The starting design is a 71-residue helical minibinder that lies against the strands and loops of a T9SS C-terminal target domain-containing protein from Flavobacteriaceae.

Target sequence: MKQKYILYILFSLFISVSGIAQEKKNTSTKTDGIEGLQIFPNPVTNGRIYISTDQNSNSREVEIYDMLGKKVYEVTLYGNNKEINISNLNPGIYLIKVKENNTSATRKLVIK

Starting binder: SLEEIIEELKGTDGYEMFIEFVQNAPKESDDVEEFFEERKEFLENLKNTEDPDMKLVYKGLMEVYEILKNQ

Co-folded model of the target and the binder:
Amino acid sequence: MKQKYILYILFSLFISVSGIAQEKKNTSTKTDGIEGLQIFPNPVTNGRIYISTDQNSNSREVEIYDMLGKKVYEVTLYGNNKEINISNLNPGIYLIKVKENNTSATRKLVIK
Amino acid sequence: SLEEIIEELKGTDGYEMFIEFVQNAPKESDDVEEFFEERKEFLENLKNTEDPDMKLVYKGLMEVYEILKNQ
Repeated sequence: MKQKYILYILFSLFISVSGIAQEKKNTSTKTDGIEGLQIFPNPVTNGRIYISTDQNSNSREVEIYDMLGKKVYEVTLYGNNKEINISNLNPGIYLIKVKENNTSATRKLVIK
Repeated sequence: SLEEIIEELKGTDGYEMFIEFVQNAPKESDDVEEFFEERKEFLENLKNTEDPDMKLVYKGLMEVYEILKNQ
């Protein structure tokens, strides 16, 4: 009988204390940030959220990922359009990524 | 350590995401490698977010990955 993956998880619960600081790897060091990014309301209950930043751009790309890491929503907003309708997404915890002017930022999104 | 990460995640939204992801991940080492590769954009987004509990989810998922990959 071998539940190797369960044993691995159980062994992880018996902490072997960390102890080591992680060296920063230089594979892709990106500064996430879009100045003044607000995503509201959060939590959202009525399926509509608004995205605001300190800069206006011609376009803004929005992606939403679910808890299993799947992209479940994608839209490009043009002009002054700030609203997206996500009423088709089930309640849960999500990641929302906003891309604007060659920068991006990722935030937690809670749908209720 | 993974245990410390899990304890720090408890009570946050990150805990729910961490548990859901791990419960749905394959447990065989070759399958887990493919599962994580398919989700590399999601993992990069977790790594680079400003939300502390989401960053901690990333660290926890990478420790689970190492455990499962090396079984």

The binder's second helix covers target Met67, Leu68 and Ile93, and its third crosses target Tyr65, Gly69 and Leu95. The following loop and fourth helix run along target Thr106 to Lys108. All structures here are computed, and each verdict comes from a predicted interface score, not a measured affinity. Mutations always refer to the binder.

What happens with p.Thr49Ala, at a loop threonine that touches target Thr106 and hydrogen-bonds to its backbone? The mutation is predicted to be advantageous, making this the current lead. Alanine keeps the contact without the bond, and the binder shifts so that its Glu50 pairs backbone to backbone with Thr106 and rests on target Arg107. A smaller side chain may let the loop settle against the strand.

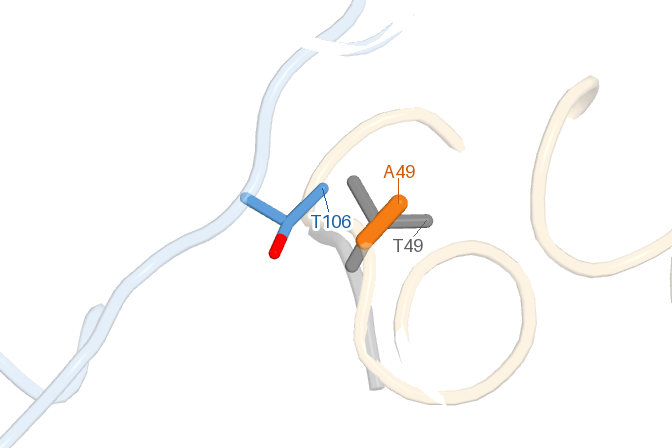
p.Thr49Ala beside target Thr106, with the old side chain gray, the new one orange and target residues blue. Each close-up shows one of several predicted models, with close polar atoms joined by dashes; the text follows the consensus of the predictions, so the two can differ.

How does p.Ile19Asn/p.Gln23Lys/p.Glu50Tyr fare? Ile19 and Gln23 have no steady partners, while Glu50 has that backbone bond and a salt bridge to target Arg107. Predicted binding is stronger, and all three mutations join the current lead. Tyr50 gives up the bridge but keeps the bond and the packing, and binder Asp53 now leans on target Lys108. An aromatic ring can lie well along arginine, though Asn19 and Lys23, still without steady contacts, could contribute indirectly.

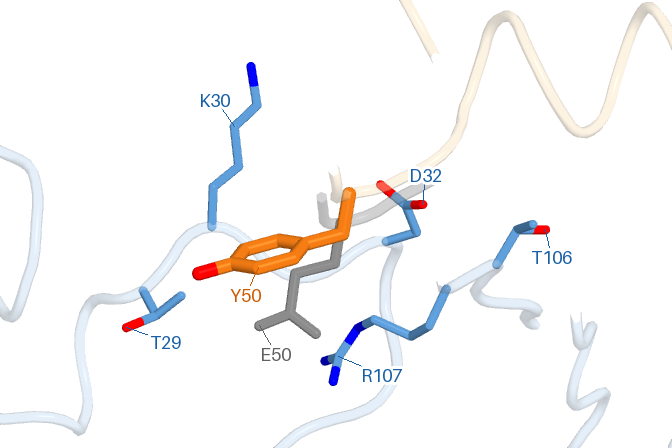
p.Glu50Tyr near target Asp32, Thr106 and Arg107.

What about p.Asp13Leu/p.Glu16Ala/p.Glu20Asp? Asp13 touches target Ile93 and forms a salt bridge with Lys108, Glu16 lies on Met67 and Ile93, and Glu20 meets Met67. This variant is predicted to bind far worse. Leu13 still packs but cannot pair charges, the shorter Ala16 and Asp20 only graze the target, and binder Met17 loses target Tyr94. Lost charge and lost reach may both matter.

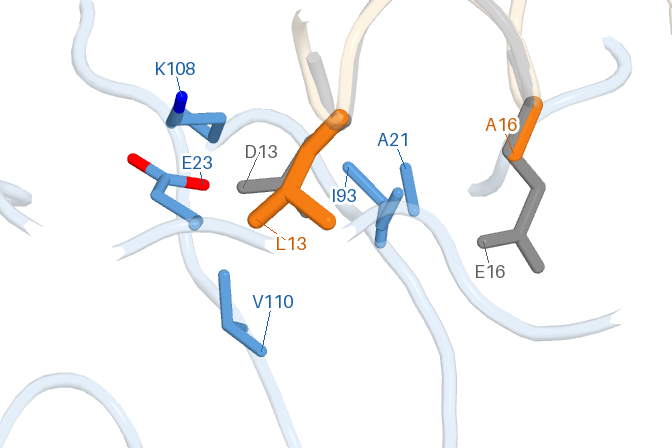
p.Asp13Leu/p.Glu16Ala with target Ile93, Lys108 and Val110.

And p.Glu16Val alone, at the glutamate spanning target Met67 and Ile93? It is predicted to be tolerated, with no real gain, so the current lead stays. Valine retains only Ile93, suggesting that neither the acid nor its reach to Met67 is essential.

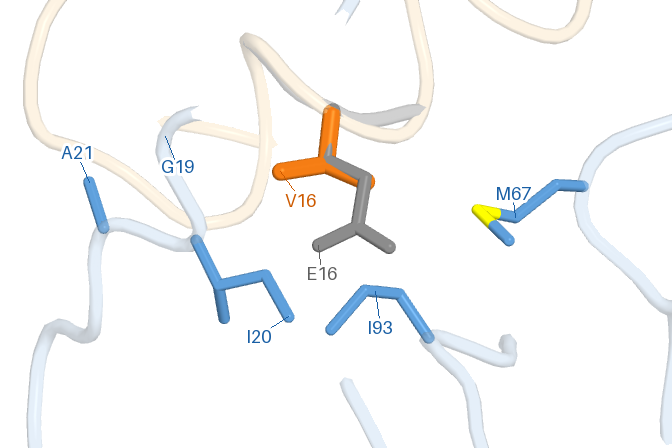
p.Glu16Val beside target Met67 and Ile93.

Where does p.Phe42Ile/p.Ala49Lys/p.Asp53Glu take us? Phe42 sits on target Tyr65, Gly69 and Leu95, Ala49 on Thr106, and Asp53 pairs with Lys108. The combination is predicted to be severely damaging. No reliable bound arrangement emerges, so contacts cannot explain it, although losing the ring or adding lysine near a basic strand could be costly.

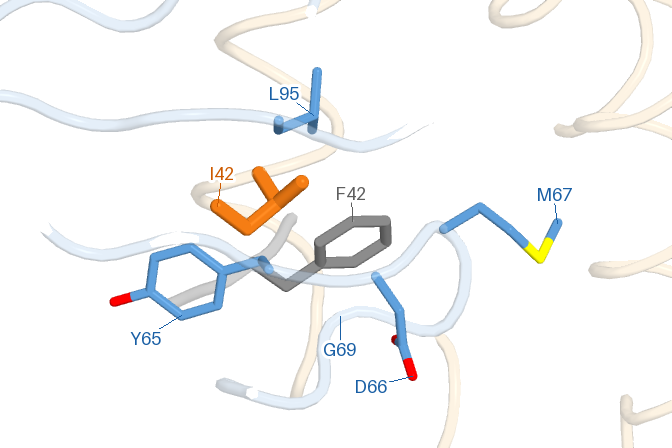
p.Phe42Ile near target Tyr65, Gly69 and Leu95.

Now what of p.Phe42Leu/p.Asp51Glu/p.Asp53Glu, which alters the same ring and both aspartates on target Lys108, with Asp51 bonded to its backbone? Predicted binding is much weaker. The glutamates preserve the hydrogen bond and salt bridge, but Leu42 leaves target Tyr65 and Leu95 for Leu68 and Gly69. As the binder shifts, its Phe21 and Asn24 lose Leu68. Leucine may fill the ring's place poorly, though this step does not isolate it.

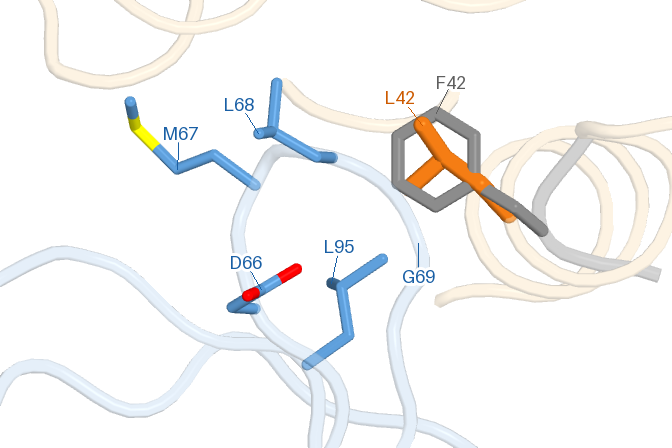
p.Phe42Leu with target Leu68, Gly69 and Leu95.

How does the interface respond to p.Glu20Asp/p.Phe42Tyr/p.Ala49Met? The original residues touch target Met67, the Tyr65–Gly69–Leu95 patch and Thr106, respectively. The result is far inferior by the score. Asp20 and Tyr42 keep their partners and Met49 adds target Leu95 and Arg107, yet binder Tyr50 loses its backbone bond and its hold on Arg107. Bulk at 49 may displace the loop, but the other mutations could share the blame.

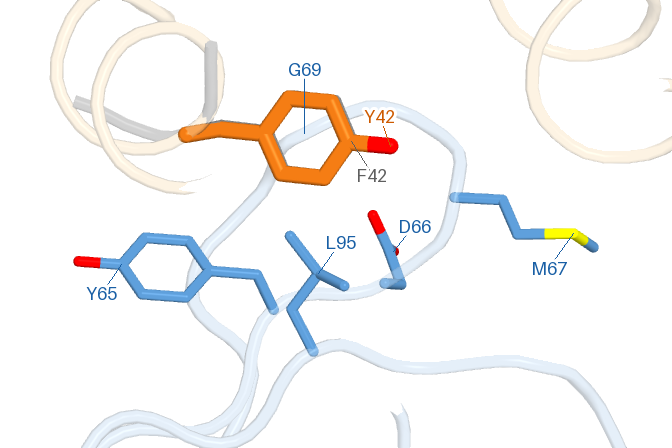
p.Phe42Tyr beside target Tyr65, Gly69 and Leu95.

What follows from p.Phe21Met/p.Phe42Lys/p.Ala49Ile, given that Phe21 covers target Leu68, Phe42 the patch around Leu95, and Ala49 Thr106? This set is predicted to be very harmful. The binder cannot be placed with confidence, leaving no contacts to interpret. A charge on that largely nonpolar patch is one plausible cause.

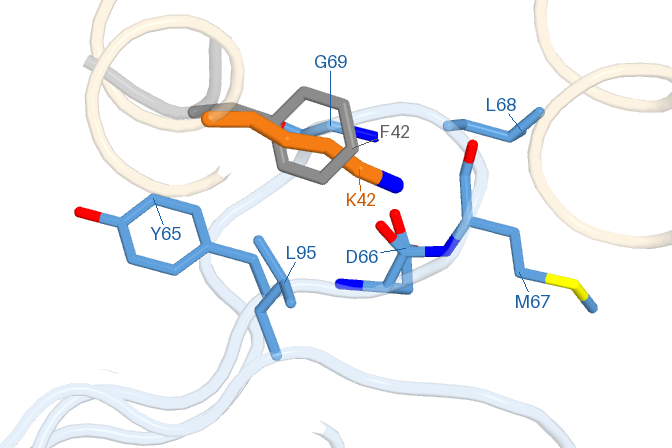
p.Phe42Lys laid onto the current lead's pose, near target Tyr65, Gly69 and Leu95.

What does p.Leu46Tyr do to a leucine resting on target Leu95? The design is predicted to bind much worse. Tyrosine keeps Leu95 and hydrogen-bonds to the backbone of target Met67, but the binder moves, its Met17 leaving target Tyr94 and its Arg39 leaving Gly69. The ring probably needs more room than this site offers.

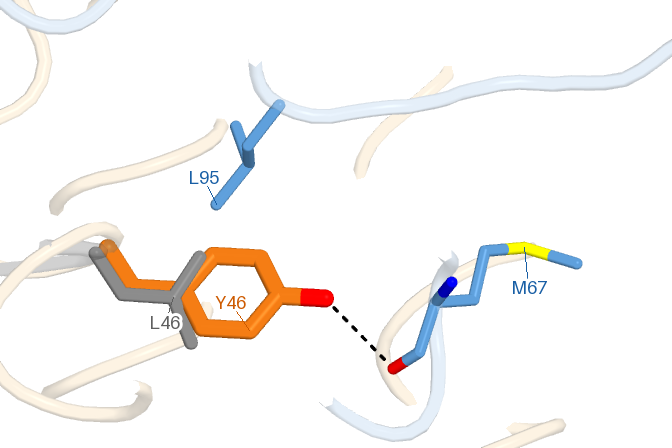
p.Leu46Tyr with target Met67 and Leu95.

How about p.Met17Ile, where methionine reaches target Met67, Ile93 and Tyr94? Predicted binding is far weaker. Isoleucine misses Tyr94, and in the shifted complex binder Phe21 loses target Leu68 and Arg39 loses Gly69. Being hydrophobic seems insufficient here without methionine's length and flexibility.

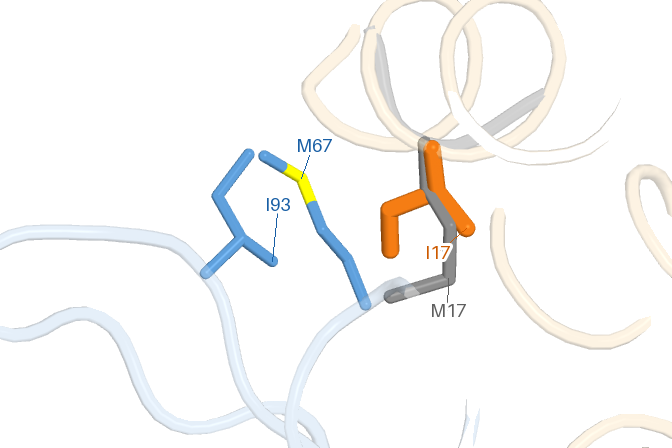
p.Met17Ile beside target Met67 and Ile93.

What comes of p.Arg39Gln, at an arginine that lies on target Gly69 and hydrogen-bonds to the Leu68 backbone? It is predicted to be highly damaging. Glutamine scarcely brushes either residue, while binder Met17 and Phe21 lose target Tyr94 and Leu68. Arginine's long reach to the backbone likely steadies the whole arrangement.

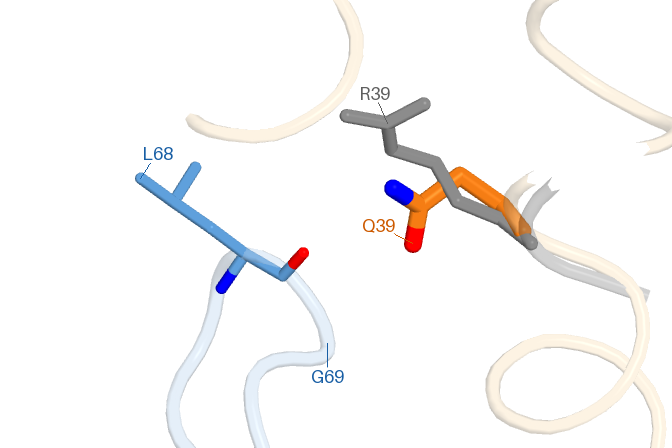
p.Arg39Gln near target Leu68 and Gly69.

What would you expect from p.Phe21Tyr, on the ring covering target Leu68? It is predicted to be harmless but no better, and is not carried forward. Tyrosine keeps the contact, and a shift gives binder Glu41 a salt bridge to target Lys97. The ring presumably does the work, with room for a hydroxyl.

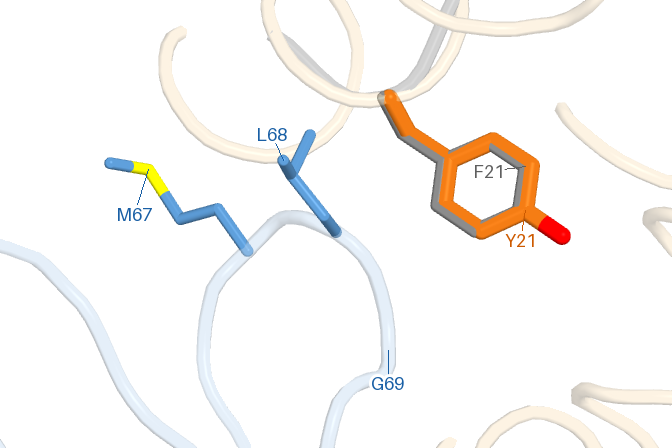
p.Phe21Tyr with target Met67, Leu68 and Gly69.

How does p.Arg39Ile/p.Asn45Glu/p.Met54Ile turn out? Arg39 holds the target's Leu68–Gly69 loop, Asn45 hydrogen-bonds to Lys97, and Met54 lies on Leu95 and Lys108. By the score, it is greatly inferior. There is no dependable pose to inspect. Losing Arg39 could suffice, judging by the glutamine variant, so the other two mutations remain unresolved.

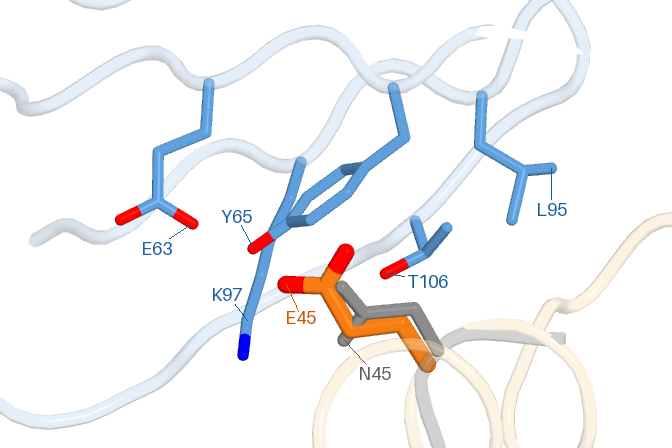
p.Asn45Glu laid onto the current lead's pose, near target Glu63, Tyr65 and Lys97.

And p.Glu16Ile/p.Tyr50Glu/p.Pro52Glu? Glu16 touches target Met67 and Ile93, Tyr50 holds Thr106 and Arg107, and Pro52 has no steady partner. This variant is predicted to bind worse. Ile16 keeps only Ile93, Glu52 finds no steady contact, and Glu50 restores the salt bridge to Arg107 in a shifted complex. That fits a preference for tyrosine at 50, though losing proline could also unsettle the start of the fourth helix.

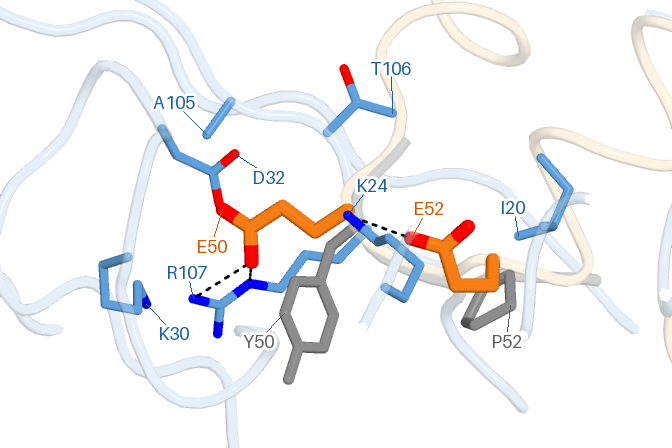
p.Tyr50Glu/p.Pro52Glu with target Lys30, Thr106 and Arg107.

What happens under p.Phe21Ala/p.Asn45His/p.Leu46Ile, whose original residues meet target Leu68, Lys97 and Leu95, respectively? The change is predicted to be strongly harmful. Ala21 has no steady contact, His45 trades the Lys97 bond for packing on target Tyr65, and Ile46 stays on Leu95. Binder Asn24 and Arg39 also lose their links to Leu68, so a loosened grip on that loop is a plausible contributor.

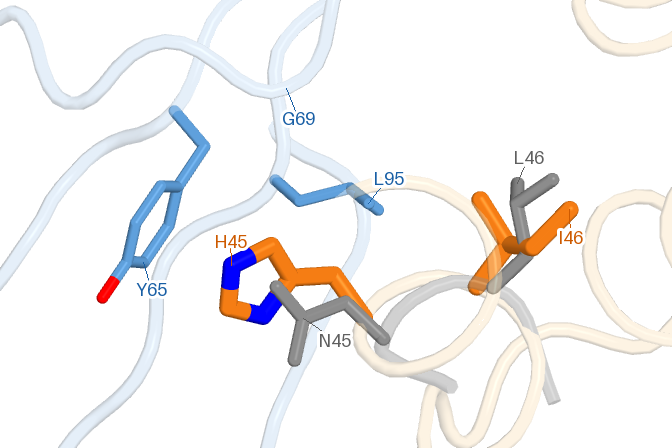
p.Asn45His/p.Leu46Ile near target Tyr65, Gly69 and Leu95.

What does p.Glu16Lys bring to the position over target Met67 and Ile93? Predicted binding is much weaker. Lysine keeps only Ile93, binder Arg39 leaves target Gly69, and the shifted binder picks up target Ile9 and Leu10. Valine lost Met67 without penalty, so the positive charge is the likelier problem, perhaps because this target face is rich in lysines.

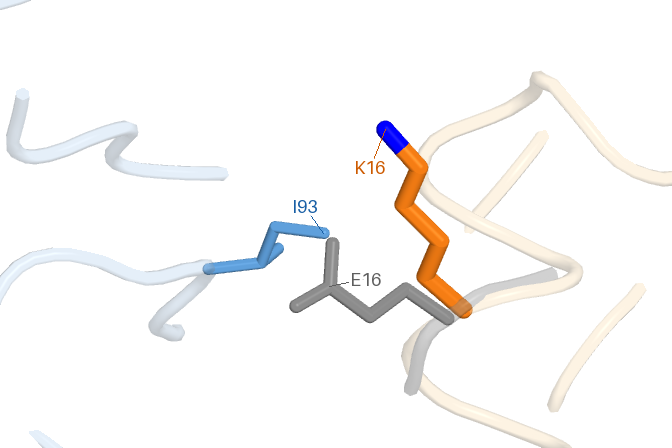
p.Glu16Lys beside target Ile93.

The best design overall therefore carries p.Ile19Asn/p.Gln23Lys/p.Thr49Ala/p.Glu50Tyr. It is far superior to the start by the score, and its interface is predicted with confidence.

Final binder: SLEEIIEELKGTDGYEMFNEFVKNAPKESDDVEEFFEERKEFLENLKNAYDPDMKLVYKGLMEVYEILKNQ

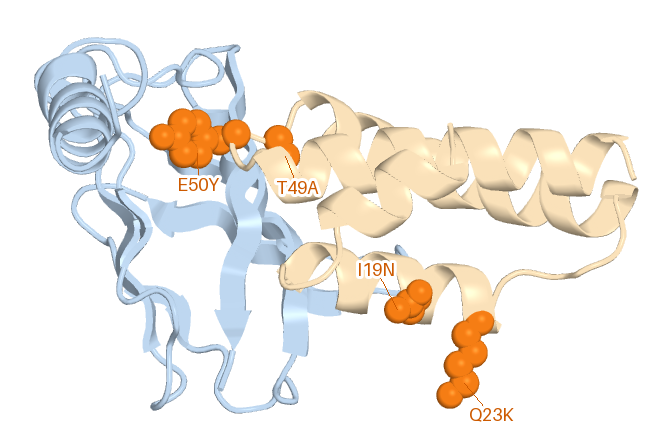
The final complex, with the target pale blue, the binder pale orange and side chains that differ from the start as orange spheres.

The predictions favor a closely fitted nonpolar center, with the binder's flexible Met17 reaching target Tyr94, its Leu46 on Leu95, and phenylalanine or tyrosine at 21 over Leu68. They also favor the long Arg39 bonded to the target's Leu68 backbone. On evidence from combined mutations only, they support keeping binder Phe42 on target Tyr65, Gly69 and Leu95, Asn45 at Lys97, and the aspartates at 13, 51 and 53 around Lys108.

In the binder's loop, they favor a small residue at 49 and probably tyrosine at 50, with its backbone paired to target Thr106. Position 16 accepts glutamate or valine. They argue against lysine at 16, branching at 17, a shorter side chain at 39 and tyrosine's bulk at 46, and against gaining a new contact at the cost of displacing the established ones.